Student: A tryptophan sits in a loop of this target, among aromatic and basic side chains. The protein is a DNA topoisomerase type IA zinc finger domain-containing protein from Bacilli, possibly just one domain of it.

The target sequence is: MIGTCPKCQHHIVDKGEFLGCDNYPECKFTLPKKWSGKTIPKKNIQELLEKGTTSEIKGFKSKKGKNFNAKLKIVENRVTFDFDK

The starting binder, a nanobody numbered sequentially rather than by an antibody scheme, is: EVQLVESGGGLVQAGDSLRLSCTASGRTIDDYNVAWFRQAPGKEREFVSVIYRDPGPDDYADSVRGRFSISADSAKNTVYLQMNSLKPEDTAVYYCAVVPRNVFVTPYYPENYDHWGQGTQVTVSS

Computed backbone of the complex, before any changes:
């Protein structure tokens, strides 16, 4: 078990290629394990699921190859980048 | 609100190529990650390809990898799907769909996309 699903309060589990809710197909909340070649550390996934936001995650790459850092946050049951301080 | 219109479908023979277009209006296509899905008669929509703005590489369903390529032209507000070496099993209605570029979801599920075009028919005869 990775953490609690923010959409339906069931569990987020490892589905192999991605993380997903164990209440599938009733709940279709998912998270990628990687984004732009960056594997998201488990501690940041757990922060996100528990608190709705993460600490800053370093080492994302843009499609043009530029490095950037960002937090993740949950907005309306979706995970987005958070560039705010 | 973004509107999407697919075009470029048609009837072709196996081995032919087609290029599909997904043209956006109301918003710039650059604000979105864009995917193609297809739906054959009697089947569910299945993922074909996605182009991310930032971050992430393009991705493809295994059944089309190496034959199809996805690209974008921001000046024309359009995303393309180049389909080469077409097979009868590629016959379907092709849809484009979008989700905001900063949204962090897996690309494979139709439910993850906010806006859809009306579709364009591709028919590949044997």
């Amino acid at each position: 078990m990775i953490g609690t699903c923010p959409k339906c309060q069931h569990h987020i589990v490892d589905k192999g290629e991605f993380l997903g809710c164990d209440n599938y197909p009733e709940c279709k909340f998912t998270l990628p394990k990687k984004w732009s070649g960056k594997t998201i550390p488990k501690k940041n996934i757990q922060e996100l699921l528990e608190k709705g936001t993460t600490s800053e995650i370093k080492g994302f790459k843009s499609k043009k190859g530029k490095n950037f850092n960002a937090k993740l946050k949950i907005v309306e049951n979706r995970v987005t980048f958070d560039f705010d301080k | 609100e973004v509107q999407l219109v697919e075009s470029g479908g048609g009837l072709v023979q196996a081995g032919d190529s087609l290029r599909l277009s997904c043209t956006a209006s109301g918003r710039t296509i650059d604000d979105y990650n864009v995917a193609w899905f297809r739906q054959a008669p009697g089947k569910e929509r299945e993922f074909v390809s996605v182009i991310y703005r930032d971050p992430g590489p393009d991705d493809y369903a295994d059944s089309v990898r190496g034959r199809f390529s996805i690209s974008a032209d921001s000046a024309k507000n359009t995303v393309y799907l180049q389909m080469n070496s077409l097979k009868p099993e590629d016959t379907a209605v092709y849809y484009c769909a979008v989700v905001p570029r900063n949204v962090f979801v897996t690309p494979y599920y139709p439910e993850n996309y906010d806006h859809w075009g009306q579709g364009t028919q591709v028919t590949v005869s044997s």

Tutor: Every structure and effect we discuss is a model's prediction, plausible but never verified by measurement. Swaps are always in the binder, and each mutant is compared with the reference, the best design so far.

Student: Suppose we introduce Gly56Asp/Tyr109Glu/Asp114Val. In CDR2, Gly56 grazes target Ser36 and Lys63. In CDR3, Tyr109 lies against target Phe18, Tyr24 and Thr30, and Asp114 forms a salt bridge with target Arg78. What happens to binding?

Tutor: Predicted binding decreases, and the model cannot place the mutant reliably. Losing an aromatic ring and a charge pair could both matter.

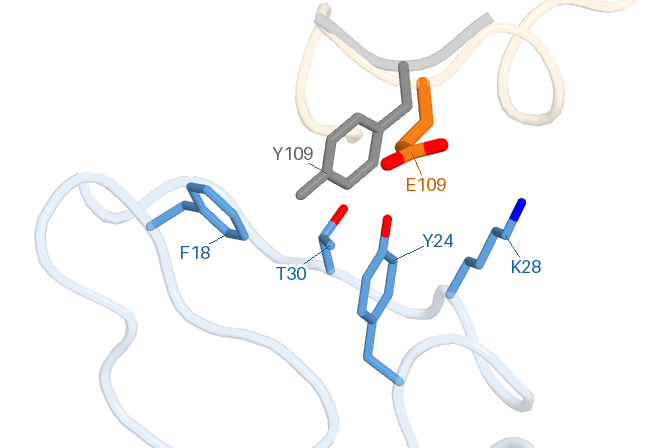
Tyr109Glu near target Phe18, Tyr24, Lys28 and Thr30, with the old side chain gray, the new one orange and target residues blue. In every panel, a dashed line is a polar contact in that particular model; a bond that most other predictions lack is treated as absent in the text.

Student: Does Tyr109Phe alone, at that same patch, cost us anything?

Tutor: No, it gains predicted binding and becomes the reference. The ring keeps target Phe18 and Thr30 but leaves Tyr24. The hydroxyl seems dispensable, though the contacts don't explain the gain.

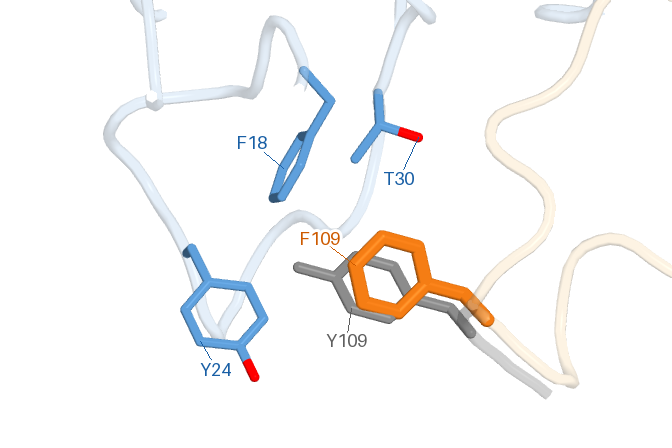
Tyr109Phe with target Phe18, Tyr24 and Thr30.

Student: Rank Asp58Tyr/Val99Gln/Phe109Tyr against the reference. Asp58 in CDR2 pairs with target Lys63, Val99 in CDR3 brushes target Arg78, and Phe109 has the contacts you just described.

Tutor: The reference is predicted to bind far more strongly, and the mutant has no trustworthy placement. It undoes the previous gain and removes a salt bridge, but the swaps can't be judged separately.

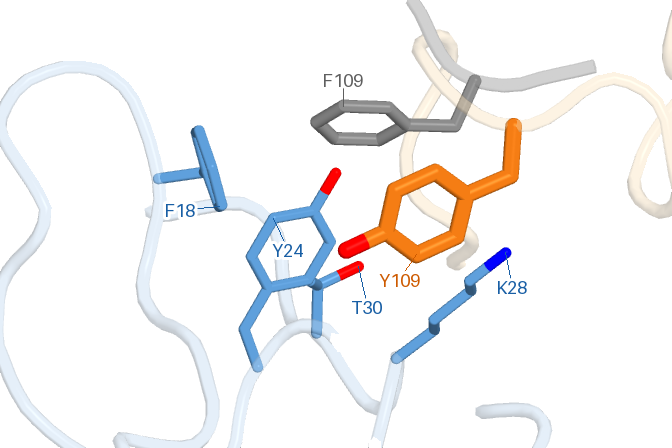
Phe109Tyr with target Phe18, Tyr24, Lys28 and Thr30.

Student: What happens with Phe104Ala? This CDR3 ring rests on target Pro32, Trp35 and Val79, and its backbone hydrogen-bonds to Val79's.

Tutor: Computed binding decreases. Alanine keeps the backbone bond and touches target Trp35 and Val79, but loses Pro32. A methyl group probably fills too little of this hydrophobic surface.

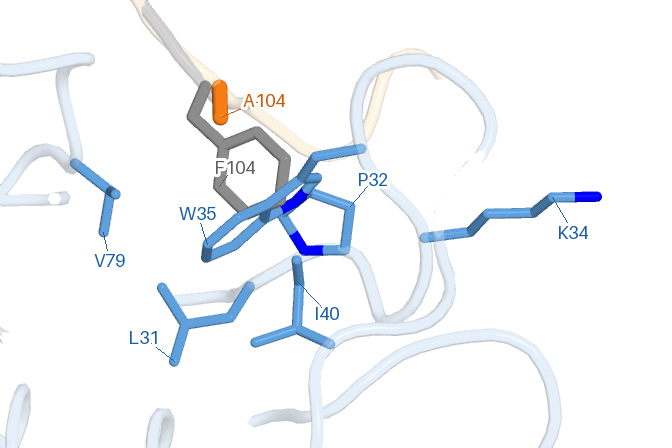
Phe104Ala among target Leu31, Pro32, Trp35, Ile40 and Val79.

Student: Does Pro55Gln/Gly56Gln/Asp114Gln cost anything? Pro55 in CDR2 nestles against target Trp35, Ser36, Phe68 and Phe81. Gly56 skims target Ser36, Lys61 and Lys63, and Asp114 pairs with target Arg78.

Tutor: Yes, much predicted binding is lost, and the docking is uncertain. Polar glutamine may suit the aromatic cluster poorly, and it cannot replace aspartate's charge.

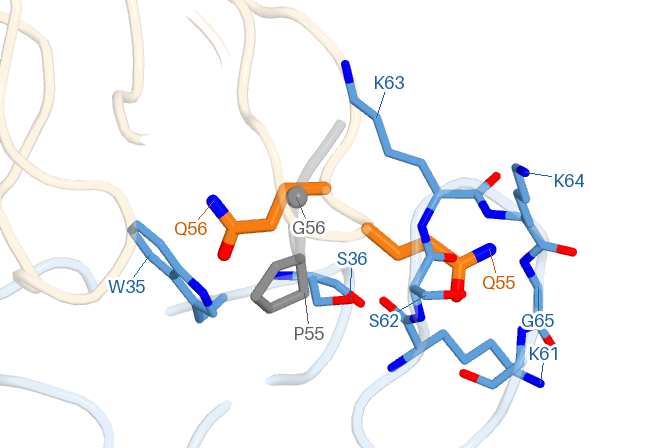
Pro55Gln/Gly56Gln laid onto the reference pose, near target Trp35, Ser36 and Lys63.

Student: Which is predicted to bind more strongly, Pro55Ile/Asn102Lys/Thr106Pro or the reference? Pro55 sits in that cluster. In CDR3, Asn102 touches target Thr80 and bonds backbone to backbone with target Phe81, while Thr106 touches target Phe18 and hydrogen-bonds to Thr30.

Tutor: The mutant appears stronger in the model, so all three swaps carry forward. Ile55 meets target Trp35, Phe68 and Phe81. Lys102 keeps the backbone bond and reaches target Phe83, and Pro106 covers target Phe18, Thr30, Leu31 and Pro32. Broader nonpolar packing may be responsible, though no single swap can take the credit.

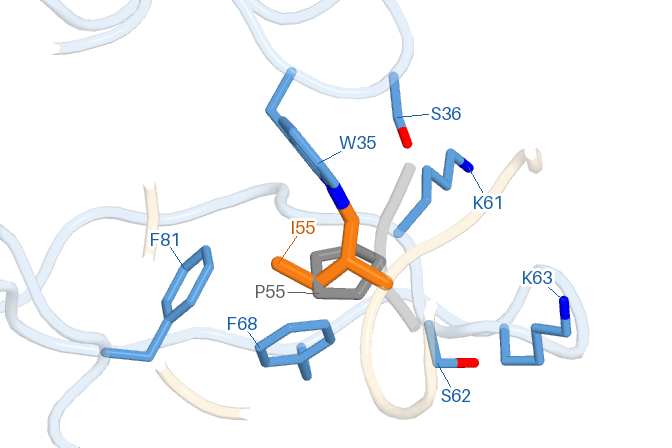
Pro55Ile with target Trp35, Ser36, Phe68 and Phe81.

Student: Suppose we introduce Ile55Leu/Val103Glu. Ile55 has those three aromatic partners, and Val103 in CDR3 leans on target Arg78. What happens?

Tutor: Predicted binding falls sharply, with no dependable pose. Leucine is chemically similar and glutamate might seem to complement arginine, yet either could disturb a close fit.

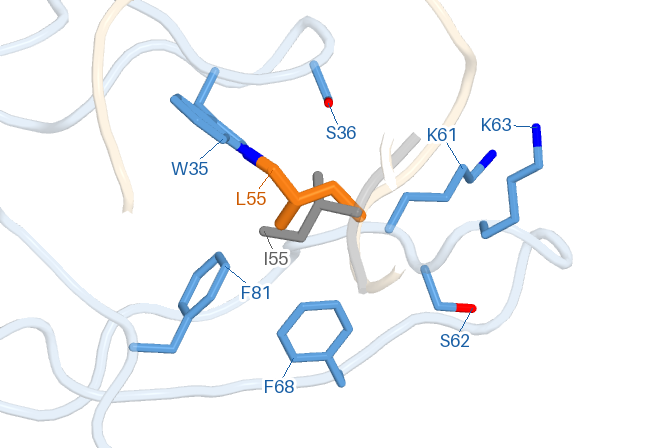
Ile55Leu with target Trp35, Phe68 and Phe81.

Student: Is there a cost to Asp58Lys/Phe104Met? Asp58 pairs with target Lys63. Phe104 now contacts target Pro32, Trp35, Ile40, Leu72, Val79 and Phe81.

Tutor: Yes, a large predicted loss. Met104 keeps all those partners and the backbone bond, while Lys58 finds no lasting contact. That casts suspicion on putting a positive charge beside target Lys63, without clearing methionine.

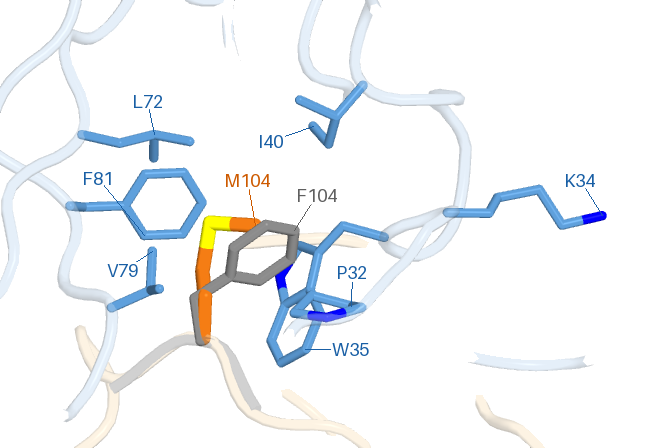
Phe104Met among target Pro32, Trp35, Ile40, Leu72, Val79 and Phe81.

Student: Rank Asn33Asp/Lys102Asn against the reference. Asn33 in CDR1 has no stable target contact. Lys102 touches target Phe83 and bonds to the backbone of Phe81.

Tutor: The mutant is predicted to be stronger and becomes the reference. Asn102 keeps the backbone bond and lies against target Phe81, while Asp33 still makes no stable contact. A more negative binder might suit this lysine-rich target, but that is an inference.

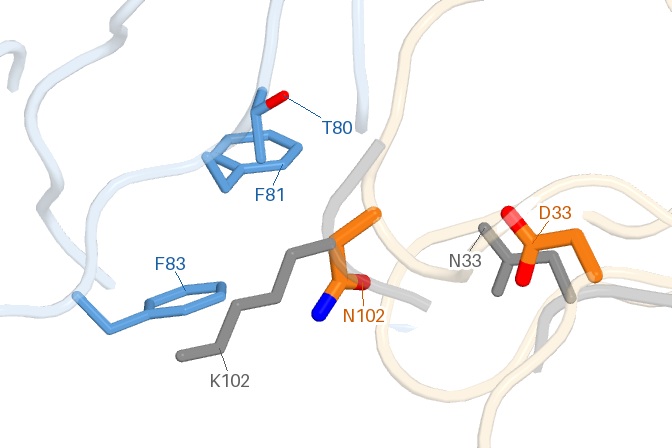
Lys102Asn and Asn33Asp, with target Thr80, Phe81 and Phe83.

Student: What happens with Val103Lys/Asp114Tyr? Both old residues meet target Arg78, valine by packing and aspartate by charge.

Tutor: Computed binding drops steeply, and the model settles on no convincing arrangement. The arginine would lose its acidic partner and gain a positive neighbor, a plausible double penalty.

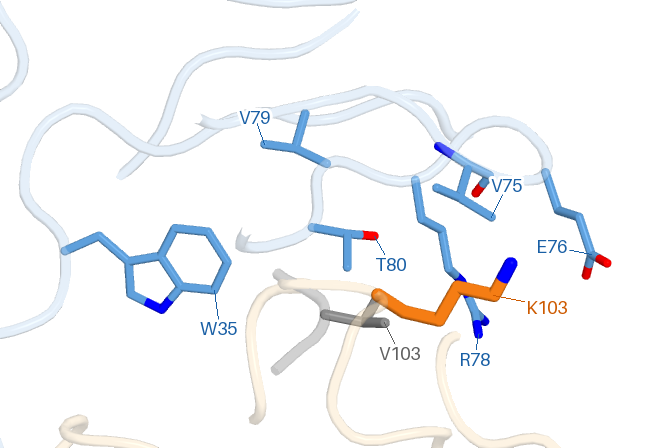
Val103Lys laid onto the reference pose, near target Arg78, Val79 and Thr80.

Student: Does Gly56Thr/Asp58Arg/Val99Gln cost us? Gly56 grazes target Ser36 and Lys63, Asp58 pairs with that lysine, and Val99 just reaches target Arg78.

Tutor: Yes, predicted binding suffers heavily, and the pose is unreliable. Each replacement of Asp58 so far accompanies a large loss, which suggests its salt bridge matters, although other swaps are always present.

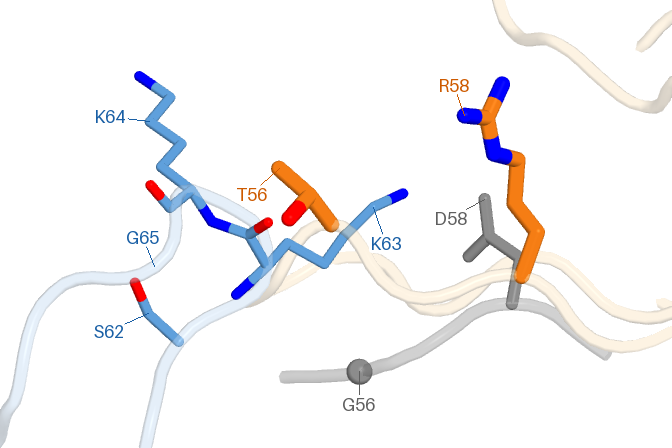
Gly56Thr/Asp58Arg laid onto the reference pose, near target Ser62, Lys63 and Lys64.

Student: How does Gly56Pro/Pro106Arg/Phe109Tyr rank? Gly56 has those same light contacts, Pro106 sits on target Phe18 and Thr30, and Phe109 now touches only Phe18.

Tutor: The reference is expected to bind more strongly. Arg106 keeps target Phe18 and gains a salt bridge to Glu17, but leaves Thr30. Tyr109 loses steady contact, and Pro56 only skims target Lys63. The new charge pair apparently cannot offset the other changes.

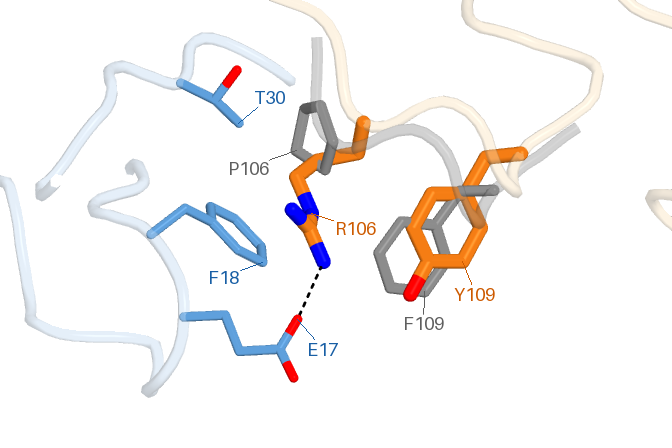
Pro106Arg/Phe109Tyr with target Glu17, Phe18 and Thr30.

Student: Suppose we introduce Phe104Tyr/Pro107Lys/Asn112Gly, all in CDR3. Phe104 now spans target Phe18, Thr30, Leu31, Pro32 and Trp35. Pro107 has no lasting contact, and Asn112 brushes target Arg78. What happens?

Tutor: Predicted binding increases, giving a new reference. Tyr104 packs against target Leu31, Pro32, Trp35 and Val79, keeping the backbone bond to Val79. Lys107 and Gly112 add no contacts, but binder Tyr108 reaches target Glu17, and Phe109 moves from target Phe18 to Tyr24 and Lys28. The loop may simply settle better with this combination.

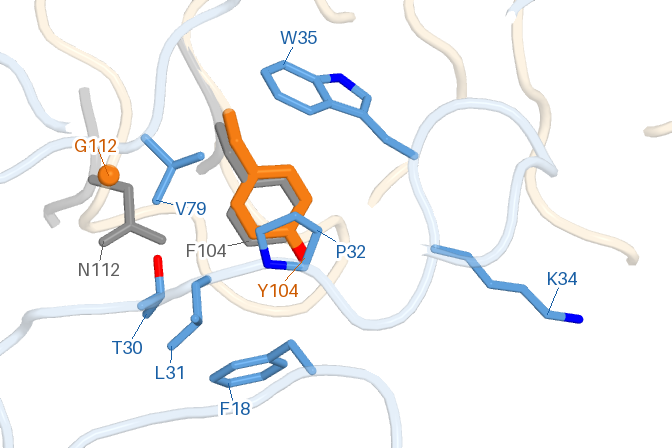
Phe104Tyr/Asn112Gly with target Leu31, Pro32, Trp35 and Val79.

Student: Do we lose anything with Tyr104Pro/Tyr108Arg, given those contacts for the two tyrosines?

Tutor: Yes, a great deal of predicted binding, and no clear pose emerges. Proline lacks both an aromatic ring and a backbone NH, so it could disrupt the packing and the pairing with target Val79. Arginine's share is unknown.

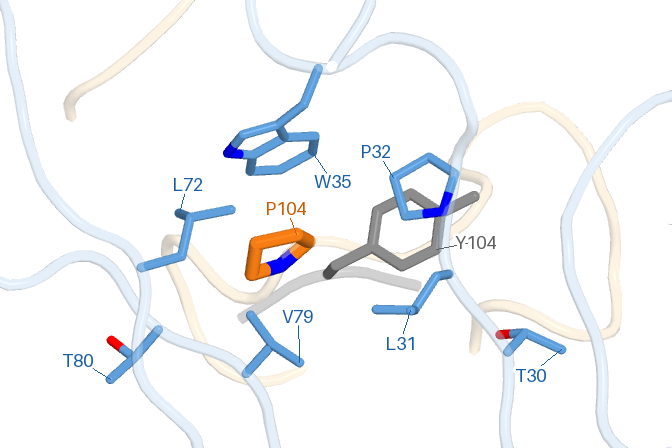
Tyr104Pro among target Leu31, Pro32, Trp35 and Val79.

Student: Rank Arg53Ser/Ile55Ser against the reference. Arg53 in CDR2 hardly reaches target Lys63, while Ile55 contacts target Trp35, Ser36, Phe68 and Phe81.

Tutor: The model favors the reference. Ser53 still brushes target Lys63, but Ser55 retains only target Phe81, and binder Gly56 loses a backbone hydrogen bond to target Ser36. Serine is probably too small and polar for the aromatic cluster.

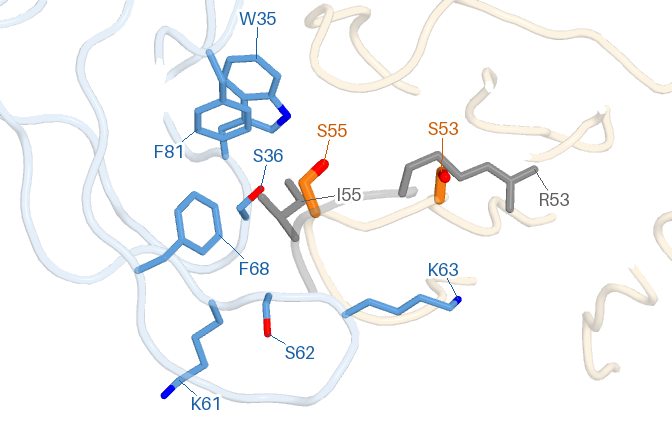
Ile55Ser/Arg53Ser with target Trp35, Ser36, Lys63, Phe68 and Phe81.

Student: What happens with Arg53Pro/Tyr108Asp? Arg53 grazes target Lys63, and Tyr108 rests on target Glu17.

Tutor: Computed binding increases, and both swaps are kept. Pro53 still only grazes the lysine, Asp108 has no steady contact, and binder Glu111 gains packing on target Lys28. The contacts explain little, though a stiffer CDR2 or more negative charge might help.

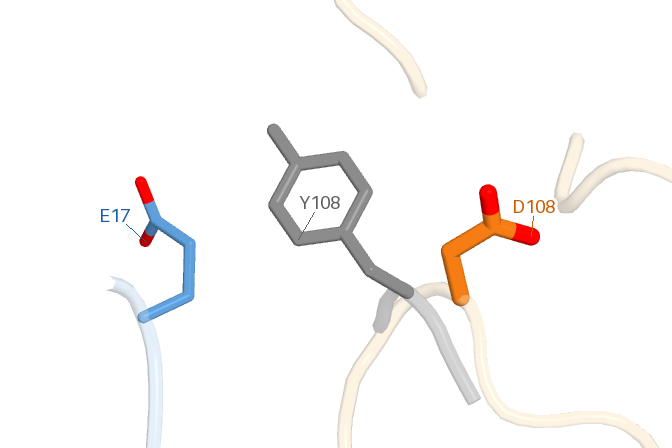
Tyr108Asp with target Glu17.

Student: Which design is best overall?

Tutor: That one, which is predicted to bind far better than the start, with a confidently modelled interface. It carries Asn33Asp/Arg53Pro/Pro55Ile/Phe104Tyr/Thr106Pro/Pro107Lys/Tyr108Asp/Tyr109Phe/Asn112Gly.

Its sequence is: EVQLVESGGGLVQAGDSLRLSCTASGRTIDDYDVAWFRQAPGKEREFVSVIYPDIGPDDYADSVRGRFSISADSAKNTVYLQMNSLKPEDTAVYYCAVVPRNVYVPKDFPEGYDHWGQGTQVTVSS

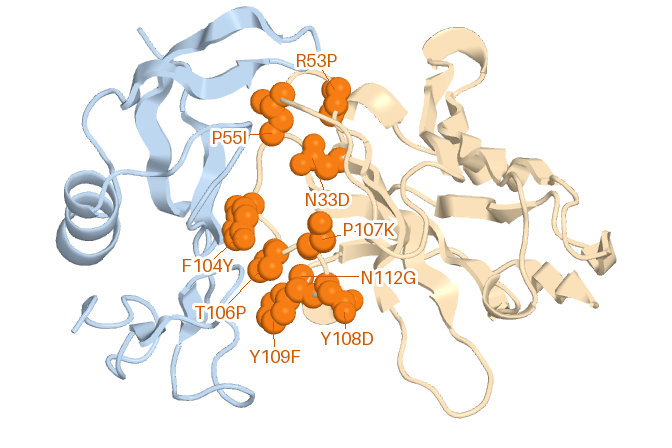
The final complex, with the target pale blue, the binder pale orange and side chains that differ from the start as orange spheres.

Student: So what does this target want from a binder?

Tutor: The predictions favor hydrophobic packing around target Trp35, from isoleucine at binder position 55 and an aromatic ring at 104. The backbones of binder 102 and 104 pair with target Phe81 and Val79, as at the edge of a sheet. Proline at 106 and phenylalanine at 109 suit the target's Phe18, Tyr24 and Thr30 patch.

They also favor keeping binder Asp58 opposite target Lys63, Asp114 and Val103 against target Arg78, and glycine at 56. They argue against small or polar residues at 55, alanine or proline at 104, and positive charges facing target Lys63 or Arg78. Only Tyr109Phe and Phe104Ala appear alone, so the other preferences are inferred from combined swaps.